The target was a ChsH2 rubredoxin-like zinc ribbon domain-containing protein from Streptomyces, possibly a single domain of it: MAAGLRKSDEAEATTLYFQRCTWCGTVSYNRLLCPACQSTELRTEPSQGIGTVRHSRAILCNTPSARNVSLVEMAEGFVVRGRVMGVSVGIPTGSRVQLFTTKDSVRQEPLFRLLDDRHK

The starting design was a 79-residue minibinder: DNDGYYYPVYLTIRVHGRSFPAELRVSRSELEELKRRLYERLGRENVSISYEKIPKYYDEGFYDVEIADVYRLINILAQ

In silico complex, binder last:
Amino acid sequence: MAAGLRKSDEAEATTLYFQRCTWCGTVSYNRLLCPACQSTELRTEPSQGIGTVRHSRAILCNTPSARNVSLVEMAEGFVVRGRVMGVSVGIPTGSRVQLFTTKDSVRQEPLFRLLDDRHK
Amino acid sequence: DNDGYYYPVYLTIRVHGRSFPAELRVSRSELEELKRRLYERLGRENVSISYEKIPKYYDEGFYDVEIADVYRLINILAQ
Repeated sequence: MAAGLRKSDEAEATTLYFQRCTWCGTVSYNRLLCPACQSTELRTEPSQGIGTVRHSRAILCNTPSARNVSLVEMAEGFVVRGRVMGVSVGIPTGSRVQLFTTKDSVRQEPLFRLLDDRHK
Repeated sequence: DNDGYYYPVYLTIRVHGRSFPAELRVSRSELEELKRRLYERLGRENVSISYEKIPKYYDEGFYDVEIADVYRLINILAQ
């Protein structure tokens, strides 16, 4: 086996990174400029991967590609668009989710799993 | 414009030794204007842009980067 060790690549595909403006502290995701002060000086930080569905809807209903598109408010205060796995319908607002992977193999988008809140 | 498609744009701006990658969705008319402004203001050598043409039934409804952010960045970088 070639030297396939990937020590720097072992940062997990399950770690989502967000941005913090170094001037005003505003958090954001995948932006070119700080949404508050429009600075280009954004520092990348890792998210804990826990969030709450803010909006969700079904797309391509009644087809084999039916899926949800969900906006997830992460605990750090930024919003990420992604898909909640295992469900082809819209996810109720307020559902708690955990990041499963940052880029799923099919659509290269963040994929979340529902945290089971019916237990309580 | 309402041609039944949306256009994911994959863009990288490289100026002053910095690189600004972005993915955004635009309409057809926005795509034409975006390309014109990018090349005119920053020069073709400083911009990599490609796009897809996807039927709207694949429409996801939102993207993280908006075209206005790109225009603001252009103004900052072009001085």

The site lay largely on target loops, where hydrophobic Leu32 and Leu33 were accompanied by Arg31, Thr40 and Glu41. The binder met these with its second strand and second helix, while a binder loop reached target Arg81, on a strand, and Arg107. All structures and binding effects described here were predicted by computation, and none was measured. Each variant was made from, and compared with, the incumbent, the best design up to that point.

## Loop position 64

The substitution D64F reduced predicted binding. Binder Asp64 had only grazed target Tyr29, Asn30 and Arg31, yet with phenylalanine there the binder could not be placed reliably. With so little contact to lose, the ring's bulk was a plausible cause.

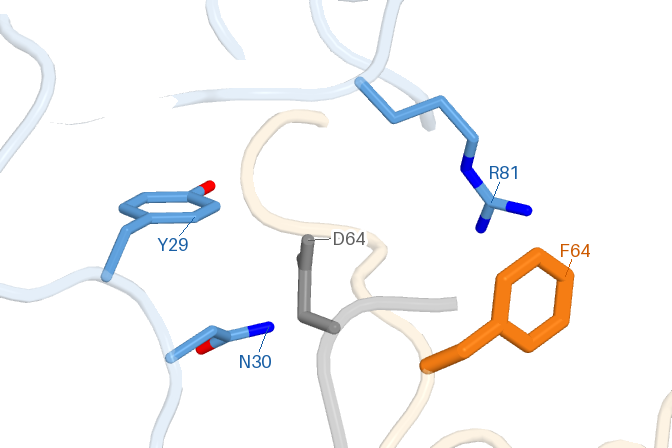
D64F is laid onto the earlier pose, with the old side chain gray, the new one orange and target Tyr29, Asn30 and Arg81 blue. The close-ups each come from a single predicted structure, whose polar contacts are dashed; a bond that most other predictions lack is treated as absent in the text.

## Positions 22 and 58

Together, A22L and Y58W reduced predicted binding. The binder's strand residue Ala22 had rested against target Leu32, and its loop residue Tyr58 against target Leu60. Both side chains grew, but no dependable complex emerged to show whether either caused crowding.

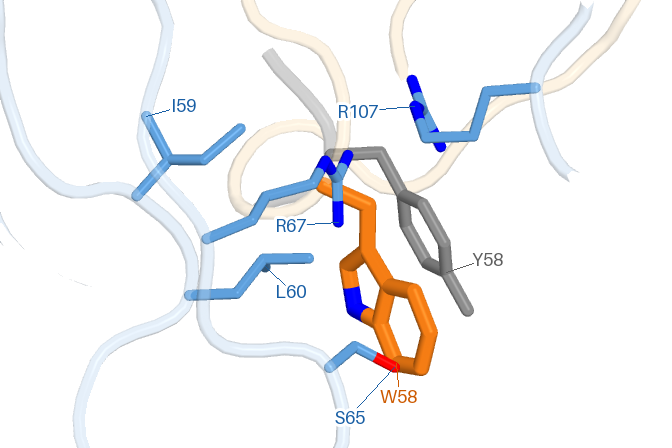
Y58W is overlaid on the earlier pose near target Ile59, Leu60 and Arg67.

## Helix position 69

Predicted binding was reduced by D69R. Binder Asp69 had formed a salt bridge with target Arg31. The variant's placement was uncertain, but reversing the charge presumably turned that attraction into repulsion.

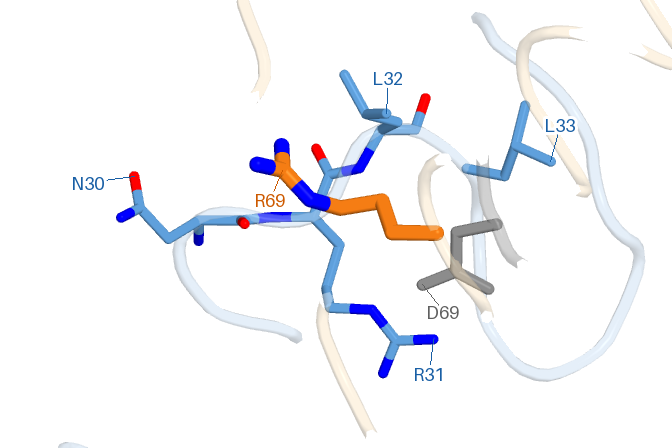
D69R is overlaid on the earlier pose beside target Arg31 and Leu32.

## Positions 21 and 63

The pair P21R and Y63Q improved predicted binding, and this variant became the incumbent. On the binder's strand, Pro21 had brushed target Leu32, and Arg21 brushed Arg31 as well. In its loop, Gln63 touched target Arg81 as lightly as tyrosine had. Binder Asp69 lost its salt bridge and Ile76 left target Leu33, so the contacts did not explain the gain. Removing proline may have suited the strand, but neither substitution was tested alone.

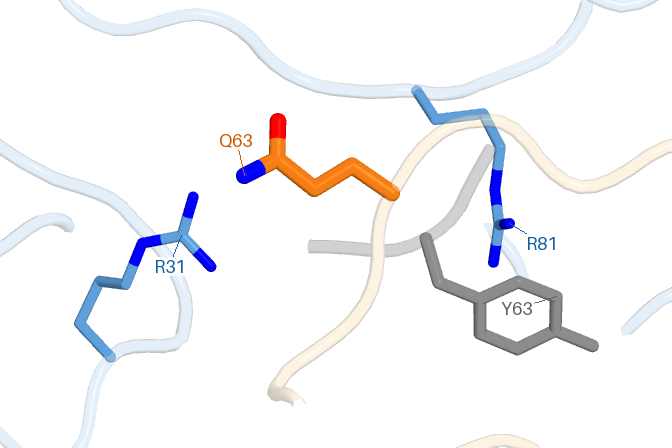
Y63Q is shown with target Arg31 and Arg81.

## Loop position 63

With Q63D, predicted binding was essentially unchanged, and Gln63 stayed. Aspartate gave up glutamine's faint contact with target Arg81, while binder Asp59 gained a salt bridge to that arginine. In this pose, position 63 seemed to contribute little.

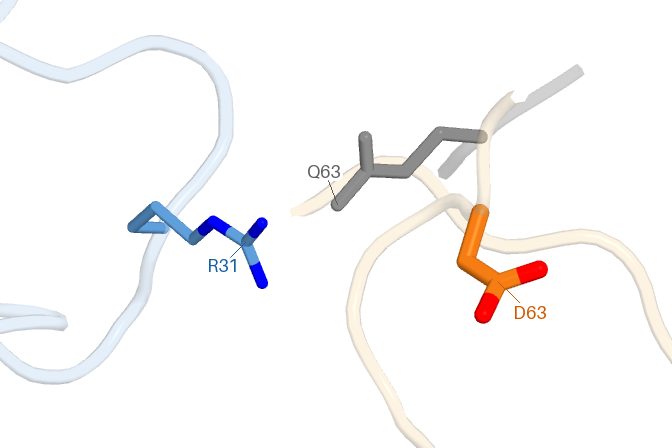
Q63D is shown with target Arg31.

## Strand position 22

On its own, A22F reduced predicted binding. Alanine's methyl group had fitted against target Leu32, whereas phenylalanine yielded no trustworthy pose. The space was probably too shallow for a ring, however hydrophobic its partner.

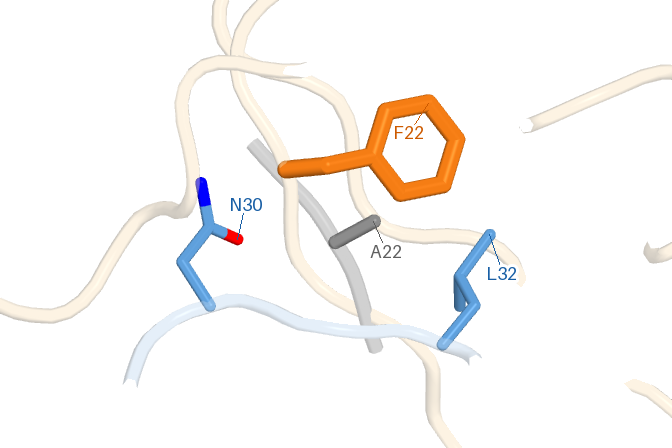
A22F is overlaid on the earlier pose beside target Asn30 and Leu32.

## Glycine at position 64

D64G greatly improved predicted binding and was carried forward. Glycine, like aspartate, only skimmed target Asn30, but the binder shifted. Its Gly61 gained a backbone-to-backbone hydrogen bond with target Arg107, and its Asp69 recovered the salt bridge with target Arg31. Binder Phe62 stopped packing against target Val69 and Arg81, while its backbone hydrogen-bonded to the latter. Glycine permits backbone angles that other residues resist, and may have let the loop settle as neither aspartate nor phenylalanine could.

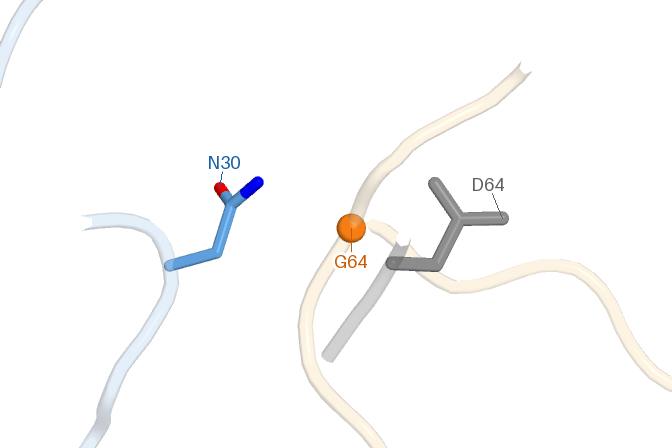
D64G is shown near target Asn30, with the old binder laid onto the new pose.

## Positions 62 and 69

Combining F62I with D69P sharply reduced predicted binding. Binder Phe62 had bonded through its backbone to target Arg81. Binder Asp69 had lain against target Arg31 and Leu32, pairing with the former's charge and the latter's backbone. Proline could supply neither polar interaction and tends to disrupt helices, although without a reliable pose the two effects remained unresolved.

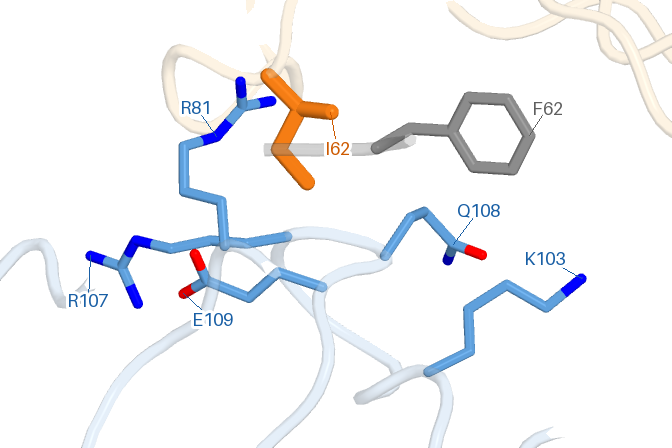
F62I is overlaid on the earlier pose near target Arg81, Arg107 and Gln108.

## Strand position 23

Predicted binding was much reduced by E23W. Binder Glu23 had made a salt bridge with target Lys103, whereas tryptophan leaned on target Arg107. The binder moved, and its loop lost hydrogen bonds to target Arg107 and Arg81, apparently more than the new packing could repay.

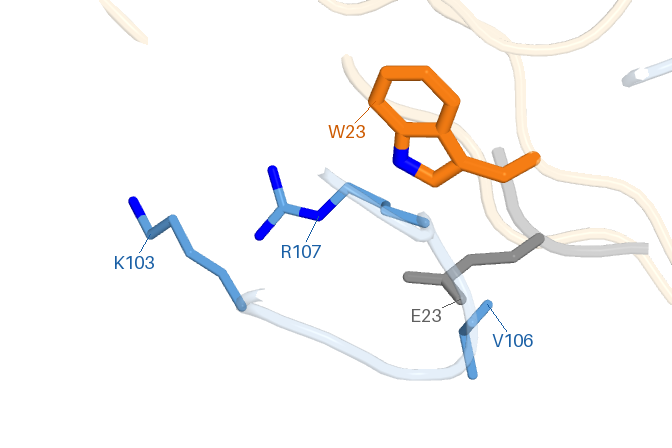
E23W is shown with target Lys103, Val106 and Arg107.

## Loop position 60

E60D improved predicted binding, giving a new incumbent. Binder Glu60 had by now only a glancing contact with target Arg81. Asp60 nestled against target Gln108, and their backbones shared a hydrogen bond. The binder gave up the Glu23 salt bridge and the backbone bonds of Gly61 and Phe62. Since charge was conserved, the shorter side chain probably fitted this target loop better.

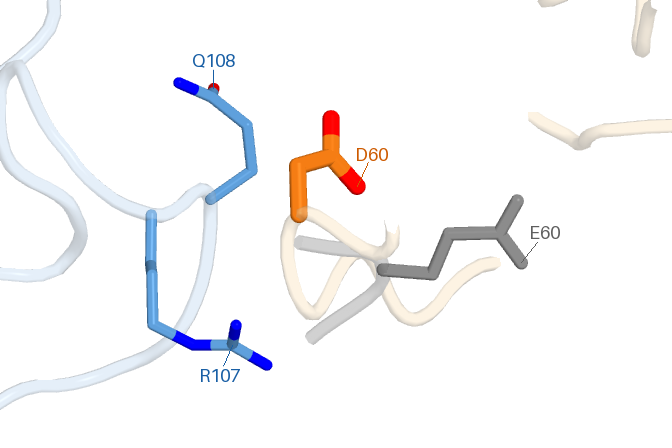
E60D is shown with target Arg107 and Gln108.

## Helix position 73

L73N strongly reduced predicted binding. Binder Leu73 had lain against target Thr40. In a different pose, asparagine hydrogen-bonded to the backbone of target Leu32 and touched Leu33. The amide found partners, but leucine's nonpolar contact may have been needed to hold the incumbent's arrangement.

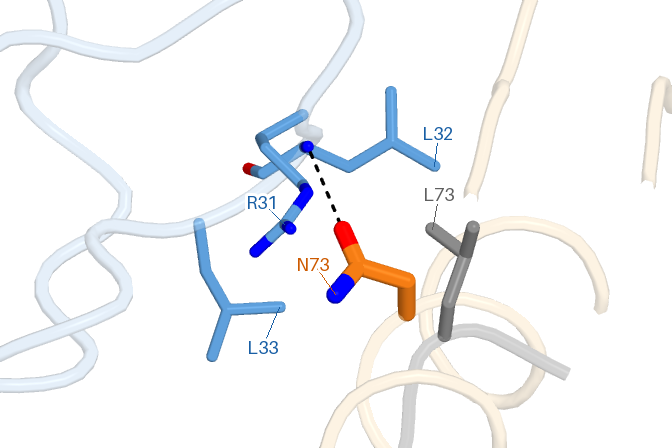
L73N is shown near target Leu32 and Leu33, with the old binder laid onto the new pose.

## Glutamate at position 73

With L73E, predicted binding was greatly reduced. Leucine's contact with target Thr40 gave way to no well-defined complex. Burying a carboxylate is costly, and both polar replacements suggested a need for a hydrophobic side chain here.

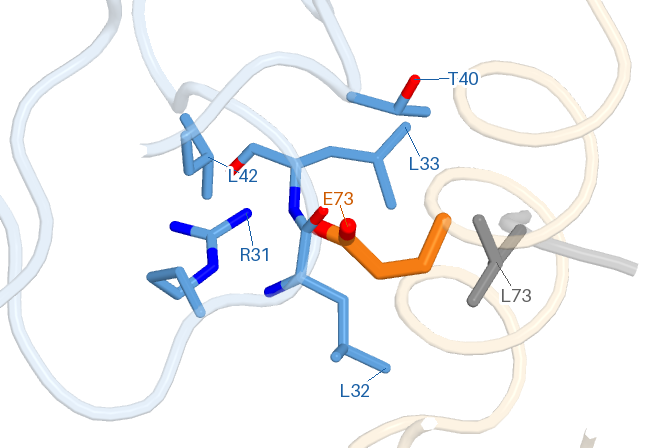
L73E is overlaid on the earlier pose near target Leu32, Thr40 and Leu42.

## Strand position 18

The R18L variant had reduced predicted binding. Binder Arg18 had hydrogen-bonded to the side chain and backbone of target Thr40 and paired with Glu41. Leucine, with no side-chain charge or donors, scarcely reached Thr40. Binder Leu73 and Ile76 also left that threonine, and a new bond from binder Gln63 to target Arg81 evidently did not compensate.

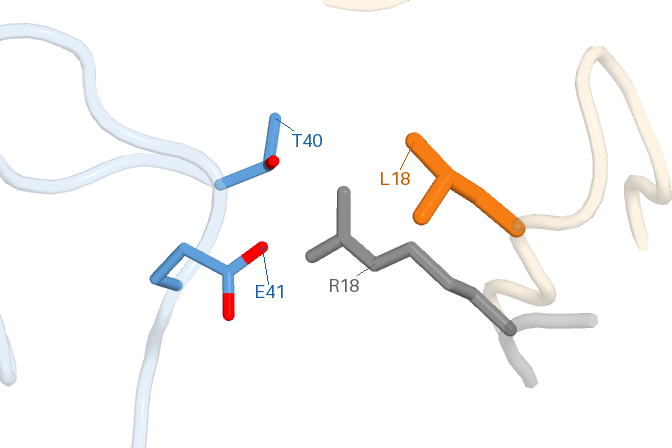
R18L is shown with target Thr40 and Glu41.

## Strand position 20

F20R reduced predicted binding by a wide margin. The ring of binder Phe20 had sat against target Thr40, and the variant could not be positioned with confidence. A flexible, charged chain was probably a poor substitute for that flat, nonpolar surface.

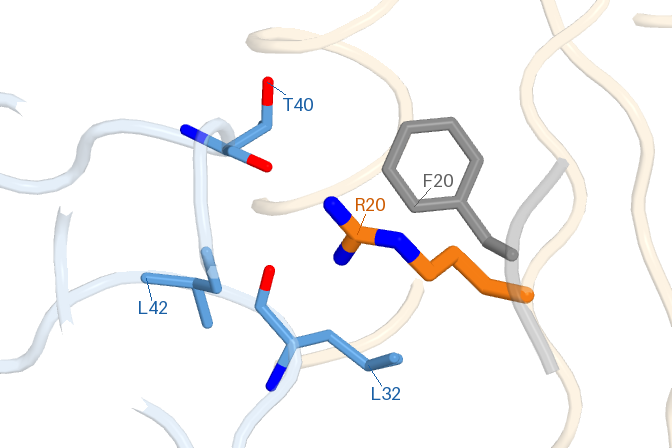
F20R is overlaid on the earlier pose near target Leu32, Thr40 and Leu42.

## Positions 60 and 73

Made together, D60N and L73F greatly reduced predicted binding. Binder Asn60 lost aspartate's hold on target Gln108 and merely grazed Arg81, while binder Phe73 reached target Leu32 as well as Thr40. The shifted binder gained loop contacts elsewhere, but its Arg18 and Phe20 lost their grip on target Thr40. Either substitution could have driven the movement.

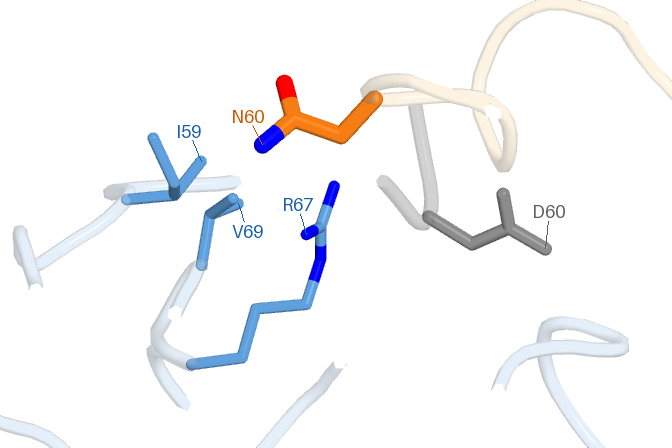
D60N is shown near target Ile59, Arg67 and Val69, with the old binder laid onto the new pose.

## Positions 22 and 63

A22I with Q63E left predicted binding much reduced. Isoleucine kept alanine's contact with target Leu32. Binder Glu63 gained a salt bridge with target Arg81 but lost glutamine's hydrogen bond to that residue's backbone, plausibly because a carboxylate cannot donate one. The pose shifted, separating binder Phe20 from target Thr40 and binder Asp60 from target Gln108. Added bulk at position 22 may also have contributed.

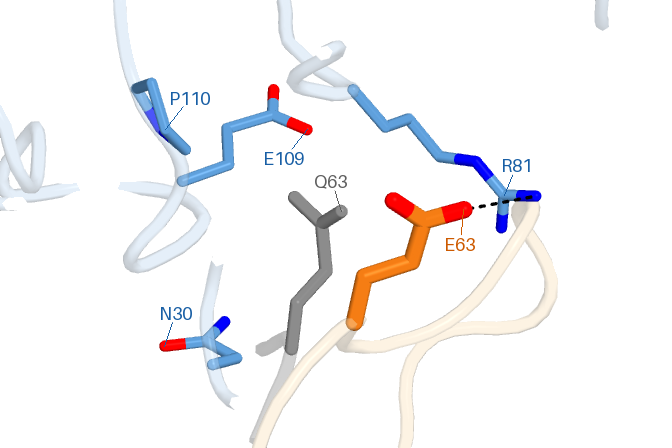
Q63E is shown with target Asn30, Arg81 and Glu109.

## Positions 22 and 69

When A22I was paired with D69E, predicted binding was reduced. Binder Ile22 again met target Leu32, and binder Glu69 kept aspartate's interactions while extending to target Leu33. However, target Thr40 lost binder Phe20 and Ile76, gaining only binder Leu77. One or both larger side chains may have disturbed the neighbouring packing.

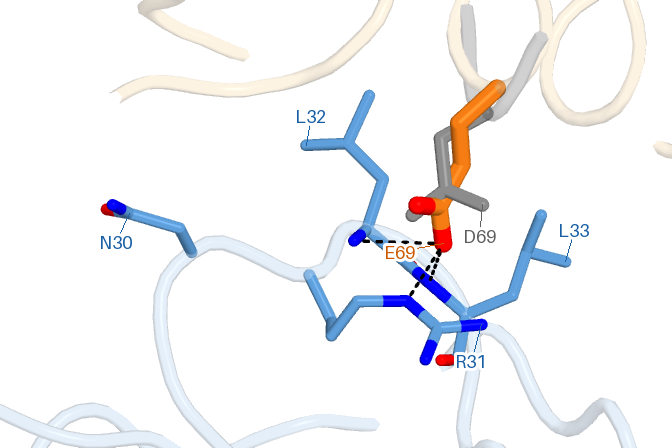
D69E is shown with target Arg31, Leu32 and Leu33.

## Positions 62 and 63

F62W and Q63P jointly caused a large reduction in predicted binding. Binder Phe62 had lightly touched target Arg81 and Gln108, whereas tryptophan lay against target Gly4, Leu5 and Arg6. Proline, which lacks hydrogen-bond donors, lost glutamine's bonds to target Asn30 and Arg81. In the shifted pose, binder Asp60 left target Gln108 and approached the like-charged Glu109, a likely further penalty.

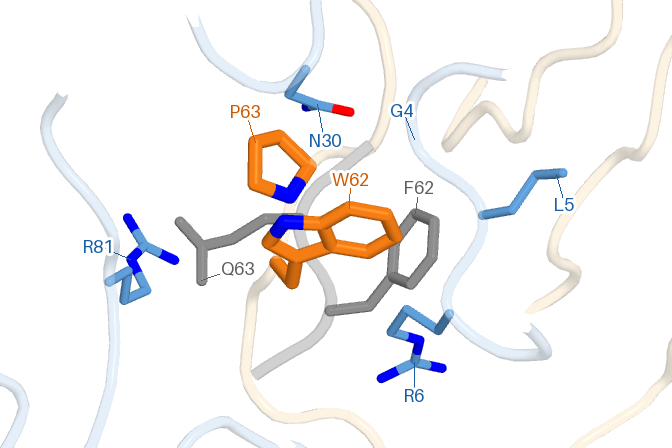
F62W and Q63P are shown near target Leu5, Arg6, Asn30 and Arg81, with the old binder laid onto the new pose.

## Loop position 65

V65Y sharply reduced predicted binding. Binder Val65 had been tucked against target Asn30 and Leu32. Tyrosine gave no convincing complex, suggesting that its long aromatic side chain exceeded the available room.

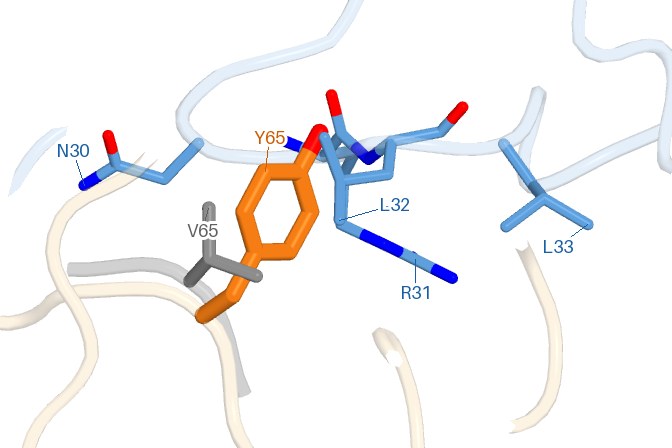
V65Y is overlaid on the earlier pose beside target Asn30 and Leu32.

## What the predictions favored

The best design carried P21R, E60D, Y63Q and D64G, and its predicted binding was greatly improved over the start: DNDGYYYPVYLTIRVHGRSFRAELRVSRSELEELKRRLYERLGRENVSISYEKIPKYYDDGFQGVEIADVYRLINILAQ

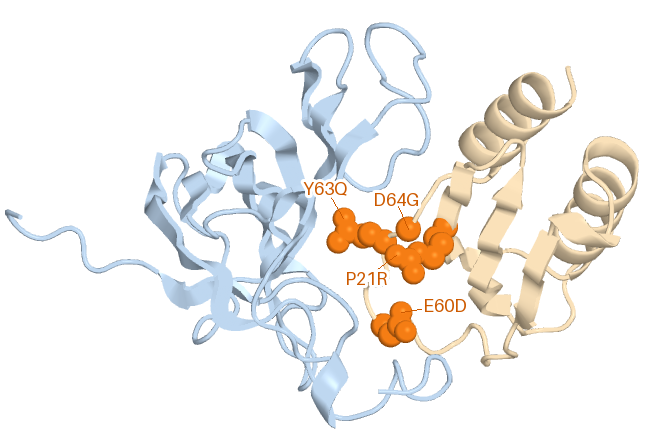
The final complex is shown with the target pale blue, the binder pale orange and the side chains that differ from the start as orange spheres.

In this confidently modelled interface, target Thr40 and Glu41 were held by the binder's strand and helix. The predictions favored arginine at binder position 18 for charge and hydrogen bonding, supported by nonpolar Phe20, Leu73 and Ile76. Around target Arg31 and Leu32, they favored compact binder residues, Ala22 and Val65, alongside Val70 and the negative charge of Asp69. In the binder loop, they favored glycine at 64, a short aspartate at 60 against target Gln108, and glutamine at 63 linking target Asn30 and Arg81, although aspartate had served equally at 63 in an earlier pose.

The predictions argued against large aromatic residues at binder positions 22, 23, 64 and 65, polar or charged replacements at 20 and 73, a nonpolar residue at 18 and a positive charge at 69. Extra local contacts were generally a poor trade when they loosened the hold on target Thr40.